# A helical minibinder against RNA polymerase subunit sigma-24

The binder covers a mostly helical surface near the C-terminus of its target, RNA polymerase subunit sigma-24 from an unclassified Lentisphaerota bacterium. Aromatic rings, small residues and lysines share this patch.

Target sequence: MTNTGDKQNAGKIAAFDALVSEYEGVLLRYVTRIVMRHDAAQDIVQDSFIKLFNNWEGELHPSPEISSWLYRVAHNCAVDHLRKETRRNLLHHRQAEERDEFTPPNRGEDFRLNESAEKAAAALHKLSLRDQQLIILKIYEEKSYKEISEITGLSVSNVGYILHFALKKLAEELKKSSAI

Starting binder, 68 residues: SLKEMIKSLIEKSEKLYEATKDEELKLVLKGAKKDLIELLDSGESPEVIAEKLEIVKDFFEFLEKQSQ

Helix 2 of the binder runs past the target's S144, Y145, V156, S157 and Y161, while helix 3 lies over G160, Y161, H164, F165 and K168. All structures and outcomes here are computed predictions, not measurements. Each round makes one replacement in the parent, the best design so far, and is judged against it.

## Along helix 2

Round 1. What happens when an isoleucine in helix 2 becomes aromatic, as in I37F?

Result: The replacement is predicted to boost binding. Neither isoleucine nor phenylalanine keeps a steady contact with the target, so the interface does not explain the gain. F37 is carried forward.

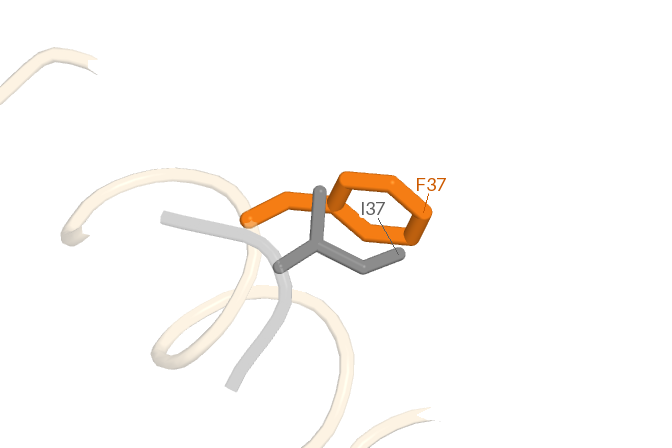
I37F in close-up, with the old side chain gray and the new one orange; target residues, blue in these views, are too distant to be drawn here. Only one of the repeated predictions is pictured each time, with dashes for its possible hydrogen bonds; the text follows the consensus of the predictions, so the two can differ.

Round 2. How does L27D, trading a greasy side chain in helix 2 for an acid, fare?

Result: It scores above the parent. Leucine rests against the target's V156, whereas aspartate only grazes it, so that hydrophobic contact seems dispensable. A negative charge may suit a site bordered by target lysines, but no steady new contact confirms this. D27 joins the parent.

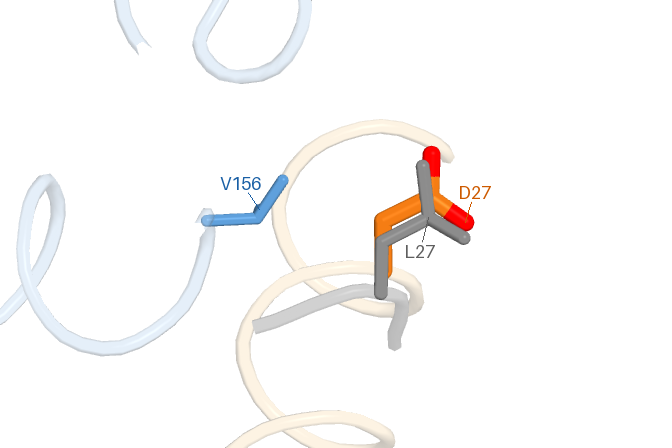
L27D beside the target's V156.

Round 3. What does G31R do, putting a long, positive side chain midway along helix 2?

Result: Predicted binding is sharply diminished. Glycine just brushes the target's S157, and arginine finds no lasting partner. The binder shifts: its E24 loses a salt bridge to K138 and contact with S144, and its V28 leaves Y145. Arginine is probably too bulky for so close an approach. G31 stays.

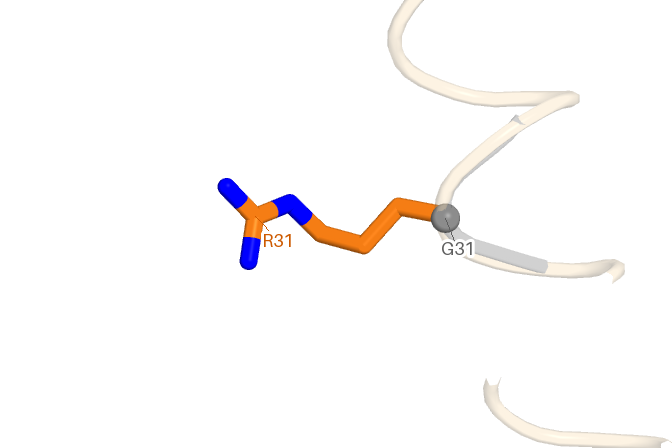
G31R with the old binder laid onto the new pose, and no target residue near enough to draw.

## Around the target's Y161 and H164

Round 4. Helix 3 carries an aspartate at position 58. What follows when D58N turns it into an amide?

Result: The variant scores far below the parent. D58 hydrogen-bonds to the target's H164, lies against F165 and forms a salt bridge with K168. With asparagine, the binder cannot be placed reliably. The two side chains are nearly the same shape, which points to the lost charge as the cause. D58 is kept.

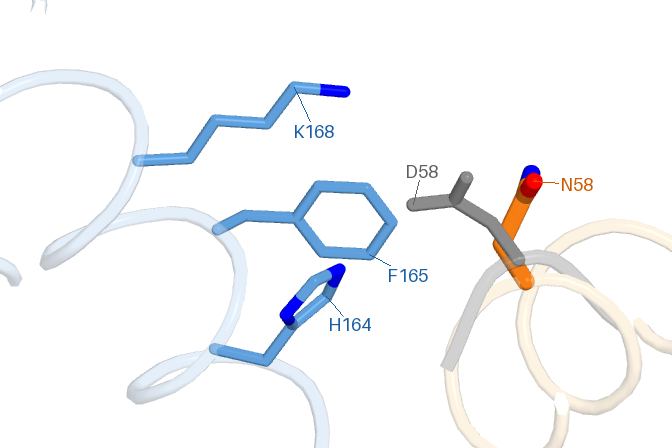
D58N with the target's H164, F165 and K168.

Round 5. One turn further along helix 3, what is the effect of F62N?

Result: This replacement is predicted to diminish binding greatly. F62 lies against the target's H164, and the asparagine variant has no dependable docking position. A small, polar amide presumably cannot supply the broad, nonpolar cover of a phenyl ring. The parent keeps F62.

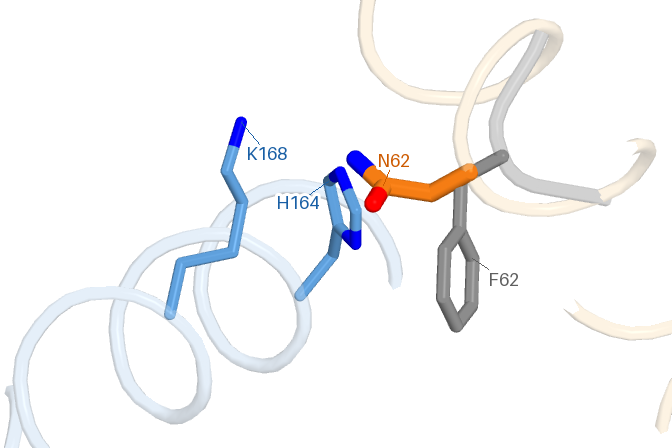
F62N laid onto the earlier design's pose, near the target's H164 and K168.

Round 6. Back in helix 2, what comes of enlarging an alanine with A32V?

Result: The score falls far below the parent's. Alanine's methyl group sits against the target's Y161; with valine, the arrangement of the complex becomes uncertain. Valine branches right beside the backbone, so it may crowd the tyrosine, and it is also less comfortable in a helix. A32 remains.

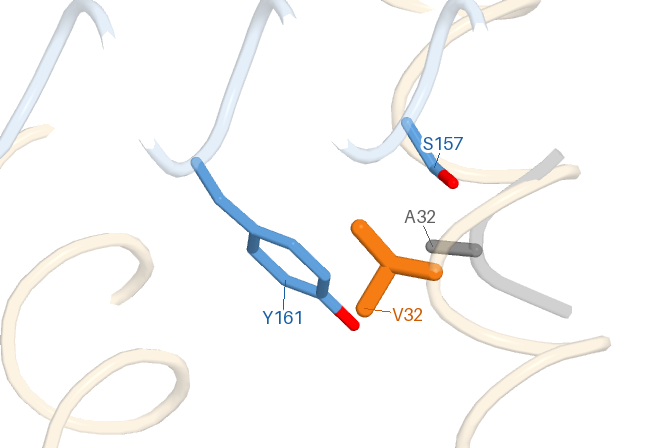
A32V beside the target's S157 and Y161.

Round 7. How does F59M, exchanging one hydrophobic residue for another in helix 3, compare?

Result: Binding is predicted to diminish steeply. F59 spans the target's G160, Y161 and H164, while the methionine variant yields no trustworthy pose. Glycine has no side chain and leaves room on the target helix, which a flat, rigid ring probably fills better than a flexible chain. F59 is retained.

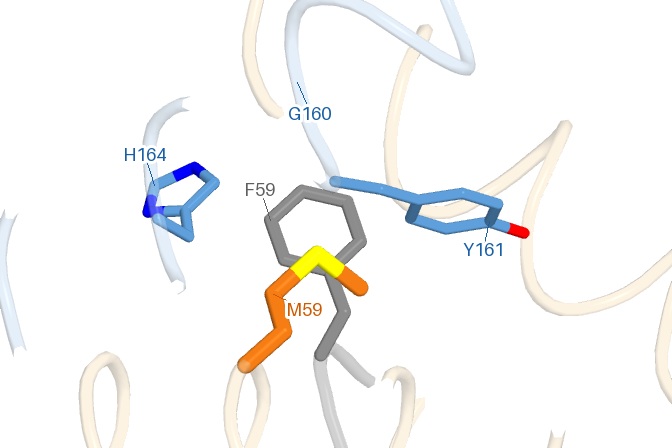
F59M with the target's G160, Y161 and H164.

Round 8. What about a polar side chain at position 32, with A32T?

Result: Threonine scores far below the parent's alanine. In place of the close fit against the target's Y161, there is again no reliable complex. Threonine and valine differ in polarity but share a branched shape, so shape is the likelier problem for both. Alanine stays.

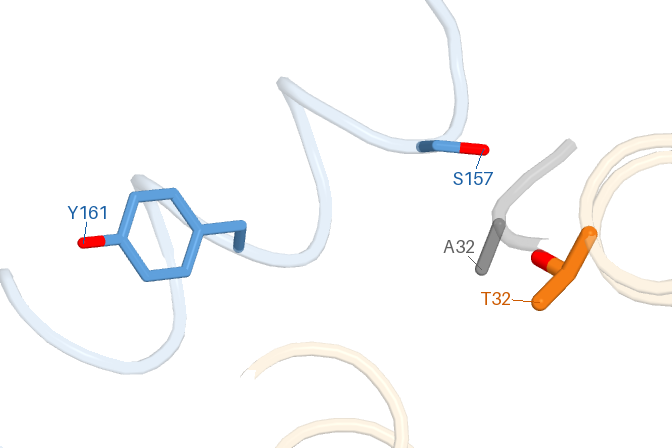
A32T next to the target's S157 and Y161.

Round 9. What happens when F62H swaps one aromatic ring for another?

Result: The variant lands far below the parent. Histidine still lies against the target's H164, as phenylalanine does, so the contacts alone do not explain the drop. Together with F62N, it suggests that this position wants a large, nonpolar face. F62 is unchanged.

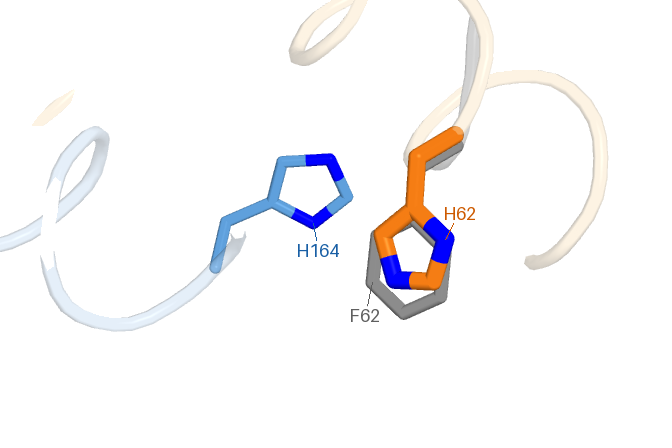
F62H against the target's H164.

Round 10. How does the design respond to a large aromatic residue at position 58, D58Y?

Result: Predicted binding is greatly diminished. Aspartate's contacts with the target's H164, F165 and K168 give way to a complex with no well-defined pose. Tyrosine might in principle pack with the neighboring rings, but it adds bulk and, like asparagine, offers the lysine no negative charge. The parent holds on to D58.

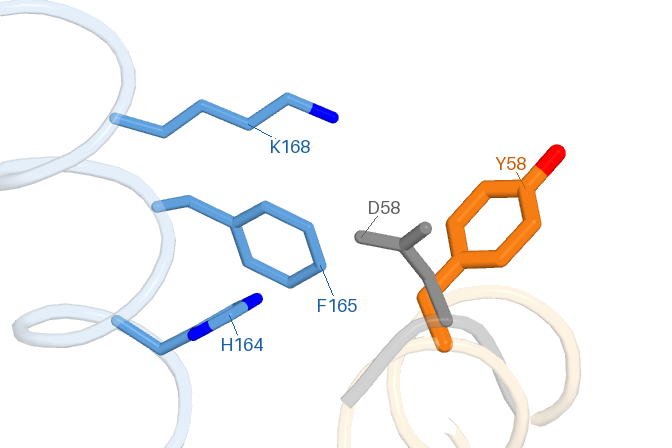
D58Y among the target's H164, F165 and K168.

## The start of helix 2

Round 11. E24D shortens an acidic side chain by one carbon. What does that do?

Result: It is predicted to boost binding. In the parent, E24 forms a salt bridge with the target's K138 and rests against S144 and Y145. Aspartate keeps all of these and adds a hydrogen bond to the backbone of Y145. The shorter chain seems to hold its carboxylate where it can reach both lysine and backbone. D24 is carried forward.

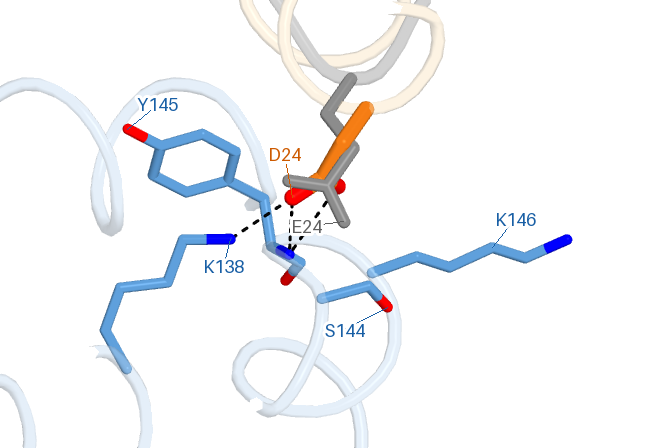
E24D with the target's K138, S144, Y145 and K146.

Round 12. What if that aspartate becomes tyrosine, in D24Y?

Result: This variant scores far below the new parent. Aspartate ties together the target's K138, S144 and Y145, whereas tyrosine leaves the binder without a credible placement. The neutral ring cannot form the salt bridge and may be too large for the niche. D24 remains.

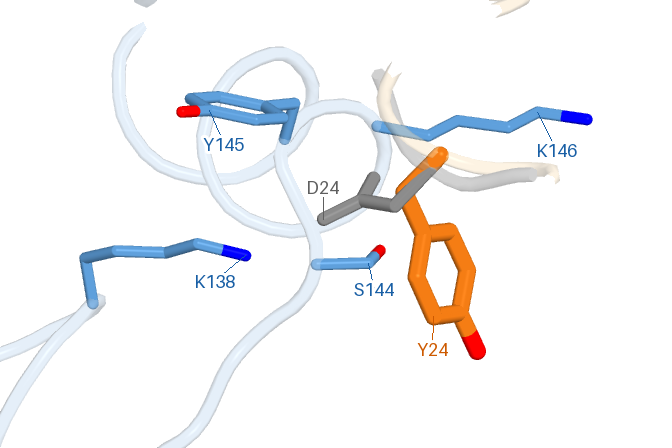
D24Y laid onto the earlier design's pose, with the target's K138, S144, Y145 and K146.

## Across the three helices

Round 13. In helix 1, what is the effect of K3R?

Result: The score is essentially unchanged. Neither lysine nor arginine touches the target consistently, and both are positive, so the interface likely sees little difference. The parent keeps K3.

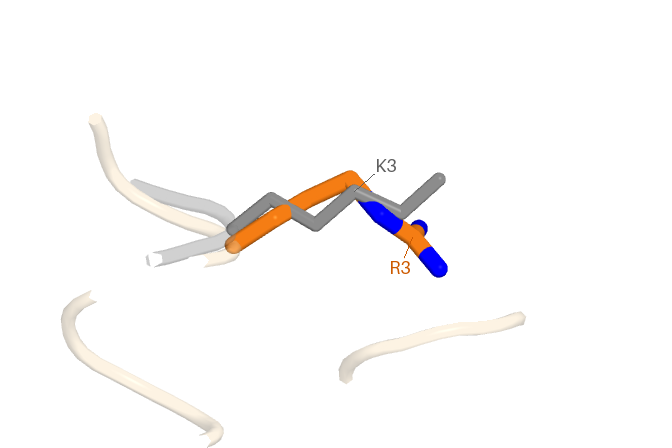
K3R, with no target residue close enough to be drawn.

Round 14. What does one extra carbon do in helix 3, with V56I?

Result: The two designs score about level. Valine and isoleucine both rest against the target's Y161. There appears to be room for the extra carbon, but it finds no new partner. V56 stays.

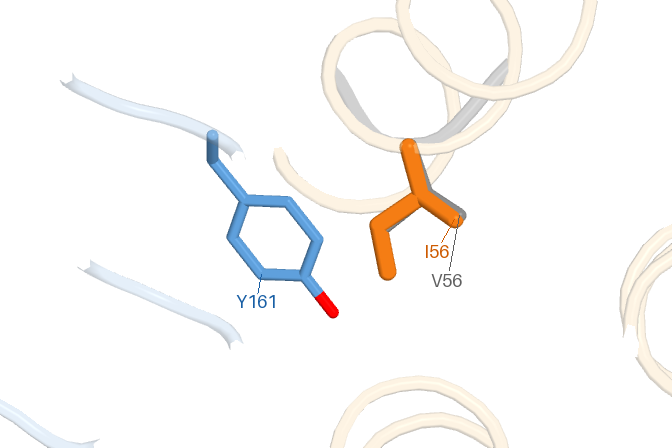
V56I beside the target's Y161.

Round 15. How does G31A, adding a methyl group to helix 2, turn out?

Result: Predicted binding hardly moves. Where glycine only skims the target's S157, alanine packs against both V156 and S157. The binder's D27 also gains contact and a salt bridge with the target's K146, yet these additions bring no clear benefit. Position 31 seems to have room for a methyl group, though not for arginine. G31 is retained.

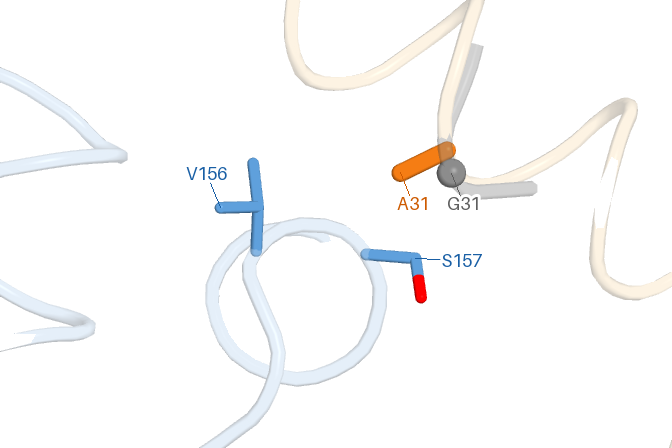
G31A with the target's V156 and S157.

Round 16. What follows from lengthening the acid at position 58 with D58E?

Result: It scores on a par with the parent. Glutamate loses the hydrogen bond to the target's H164 but keeps the packing on F165 and the salt bridge with K168. Set beside asparagine and tyrosine, this suggests that the charge matters more than that hydrogen bond. D58 stays in place.

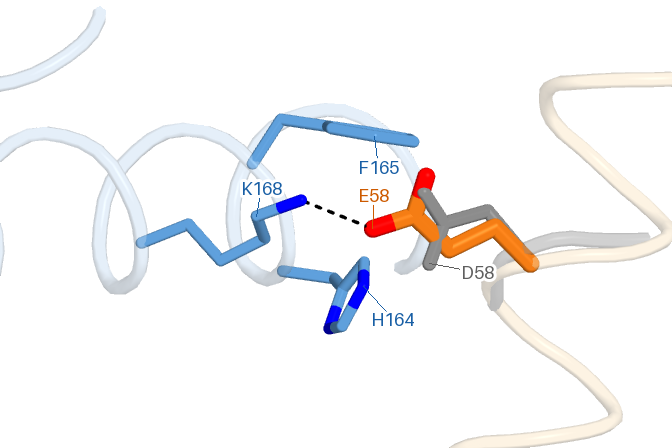
D58E with the target's H164, F165 and K168.

Round 17. What does a small, neutral side chain do at position 24, in D24S?

Result: The replacement is predicted to diminish binding severely. Serine still touches the target's S144 but loses the K138 salt bridge and both the packing and the backbone hydrogen bond with Y145. The binder's L25 gains contact with Y145, which does not make up the loss. Since small serine and large tyrosine both fall well short of the acids, charge is the likely requirement. D24 is kept.

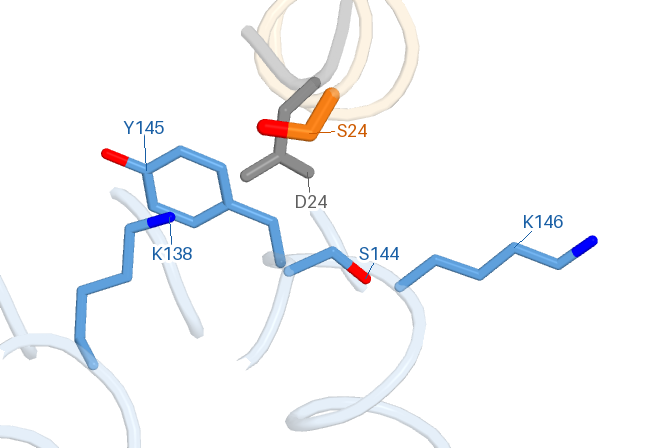
D24S with the target's K138, S144, Y145 and K146.

## The whole interface

The best design carries I37F, L27D and E24D. It scores far above the starting binder, and its interface is predicted with confidence.

Final binder: SLKEMIKSLIEKSEKLYEATKDEDLKDVLKGAKKDLFELLDSGESPEVIAEKLEIVKDFFEFLEKQSQ

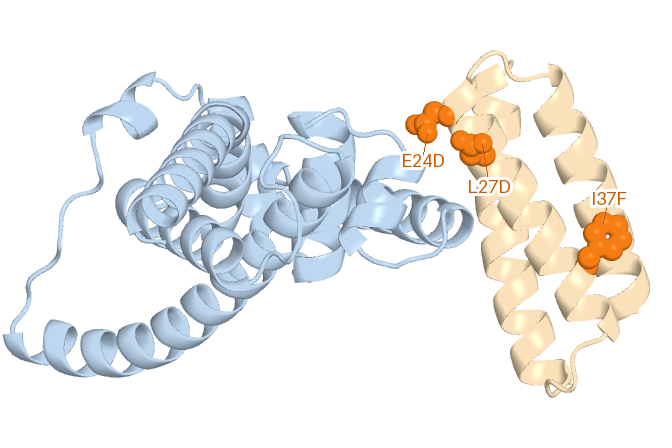
The final complex, with the target pale blue, the binder pale orange and the side chains that differ from the start shown as orange spheres.

The predictions favor a closely fitted hydrophobic center flanked by acids. Binder position 24 wants a carboxylate for the target's K138, preferably aspartate, which also reaches the Y145 backbone. Position 58 wants aspartate or glutamate for K168.

Between them, phenylalanine is favored at binder position 59, over the target's G160, Y161 and H164, and at 62, against H164. Position 32 suits alanine against Y161, position 31 takes glycine or alanine, and position 56 accepts valine or isoleucine. The binder's V28 packs with the target's Y145 and V156, its I55 packs with Y161 and F165, and its D35 hydrogen-bonds to S157 and Y161, though these positions are untested. F37 and D27 are favored for reasons the contacts leave open.

The predictions argue against neutral residues at 24 or 58, a long, positive side chain at 31, branched ones at 32, and smaller, more polar or more flexible substitutes for the phenylalanines at 59 and 62.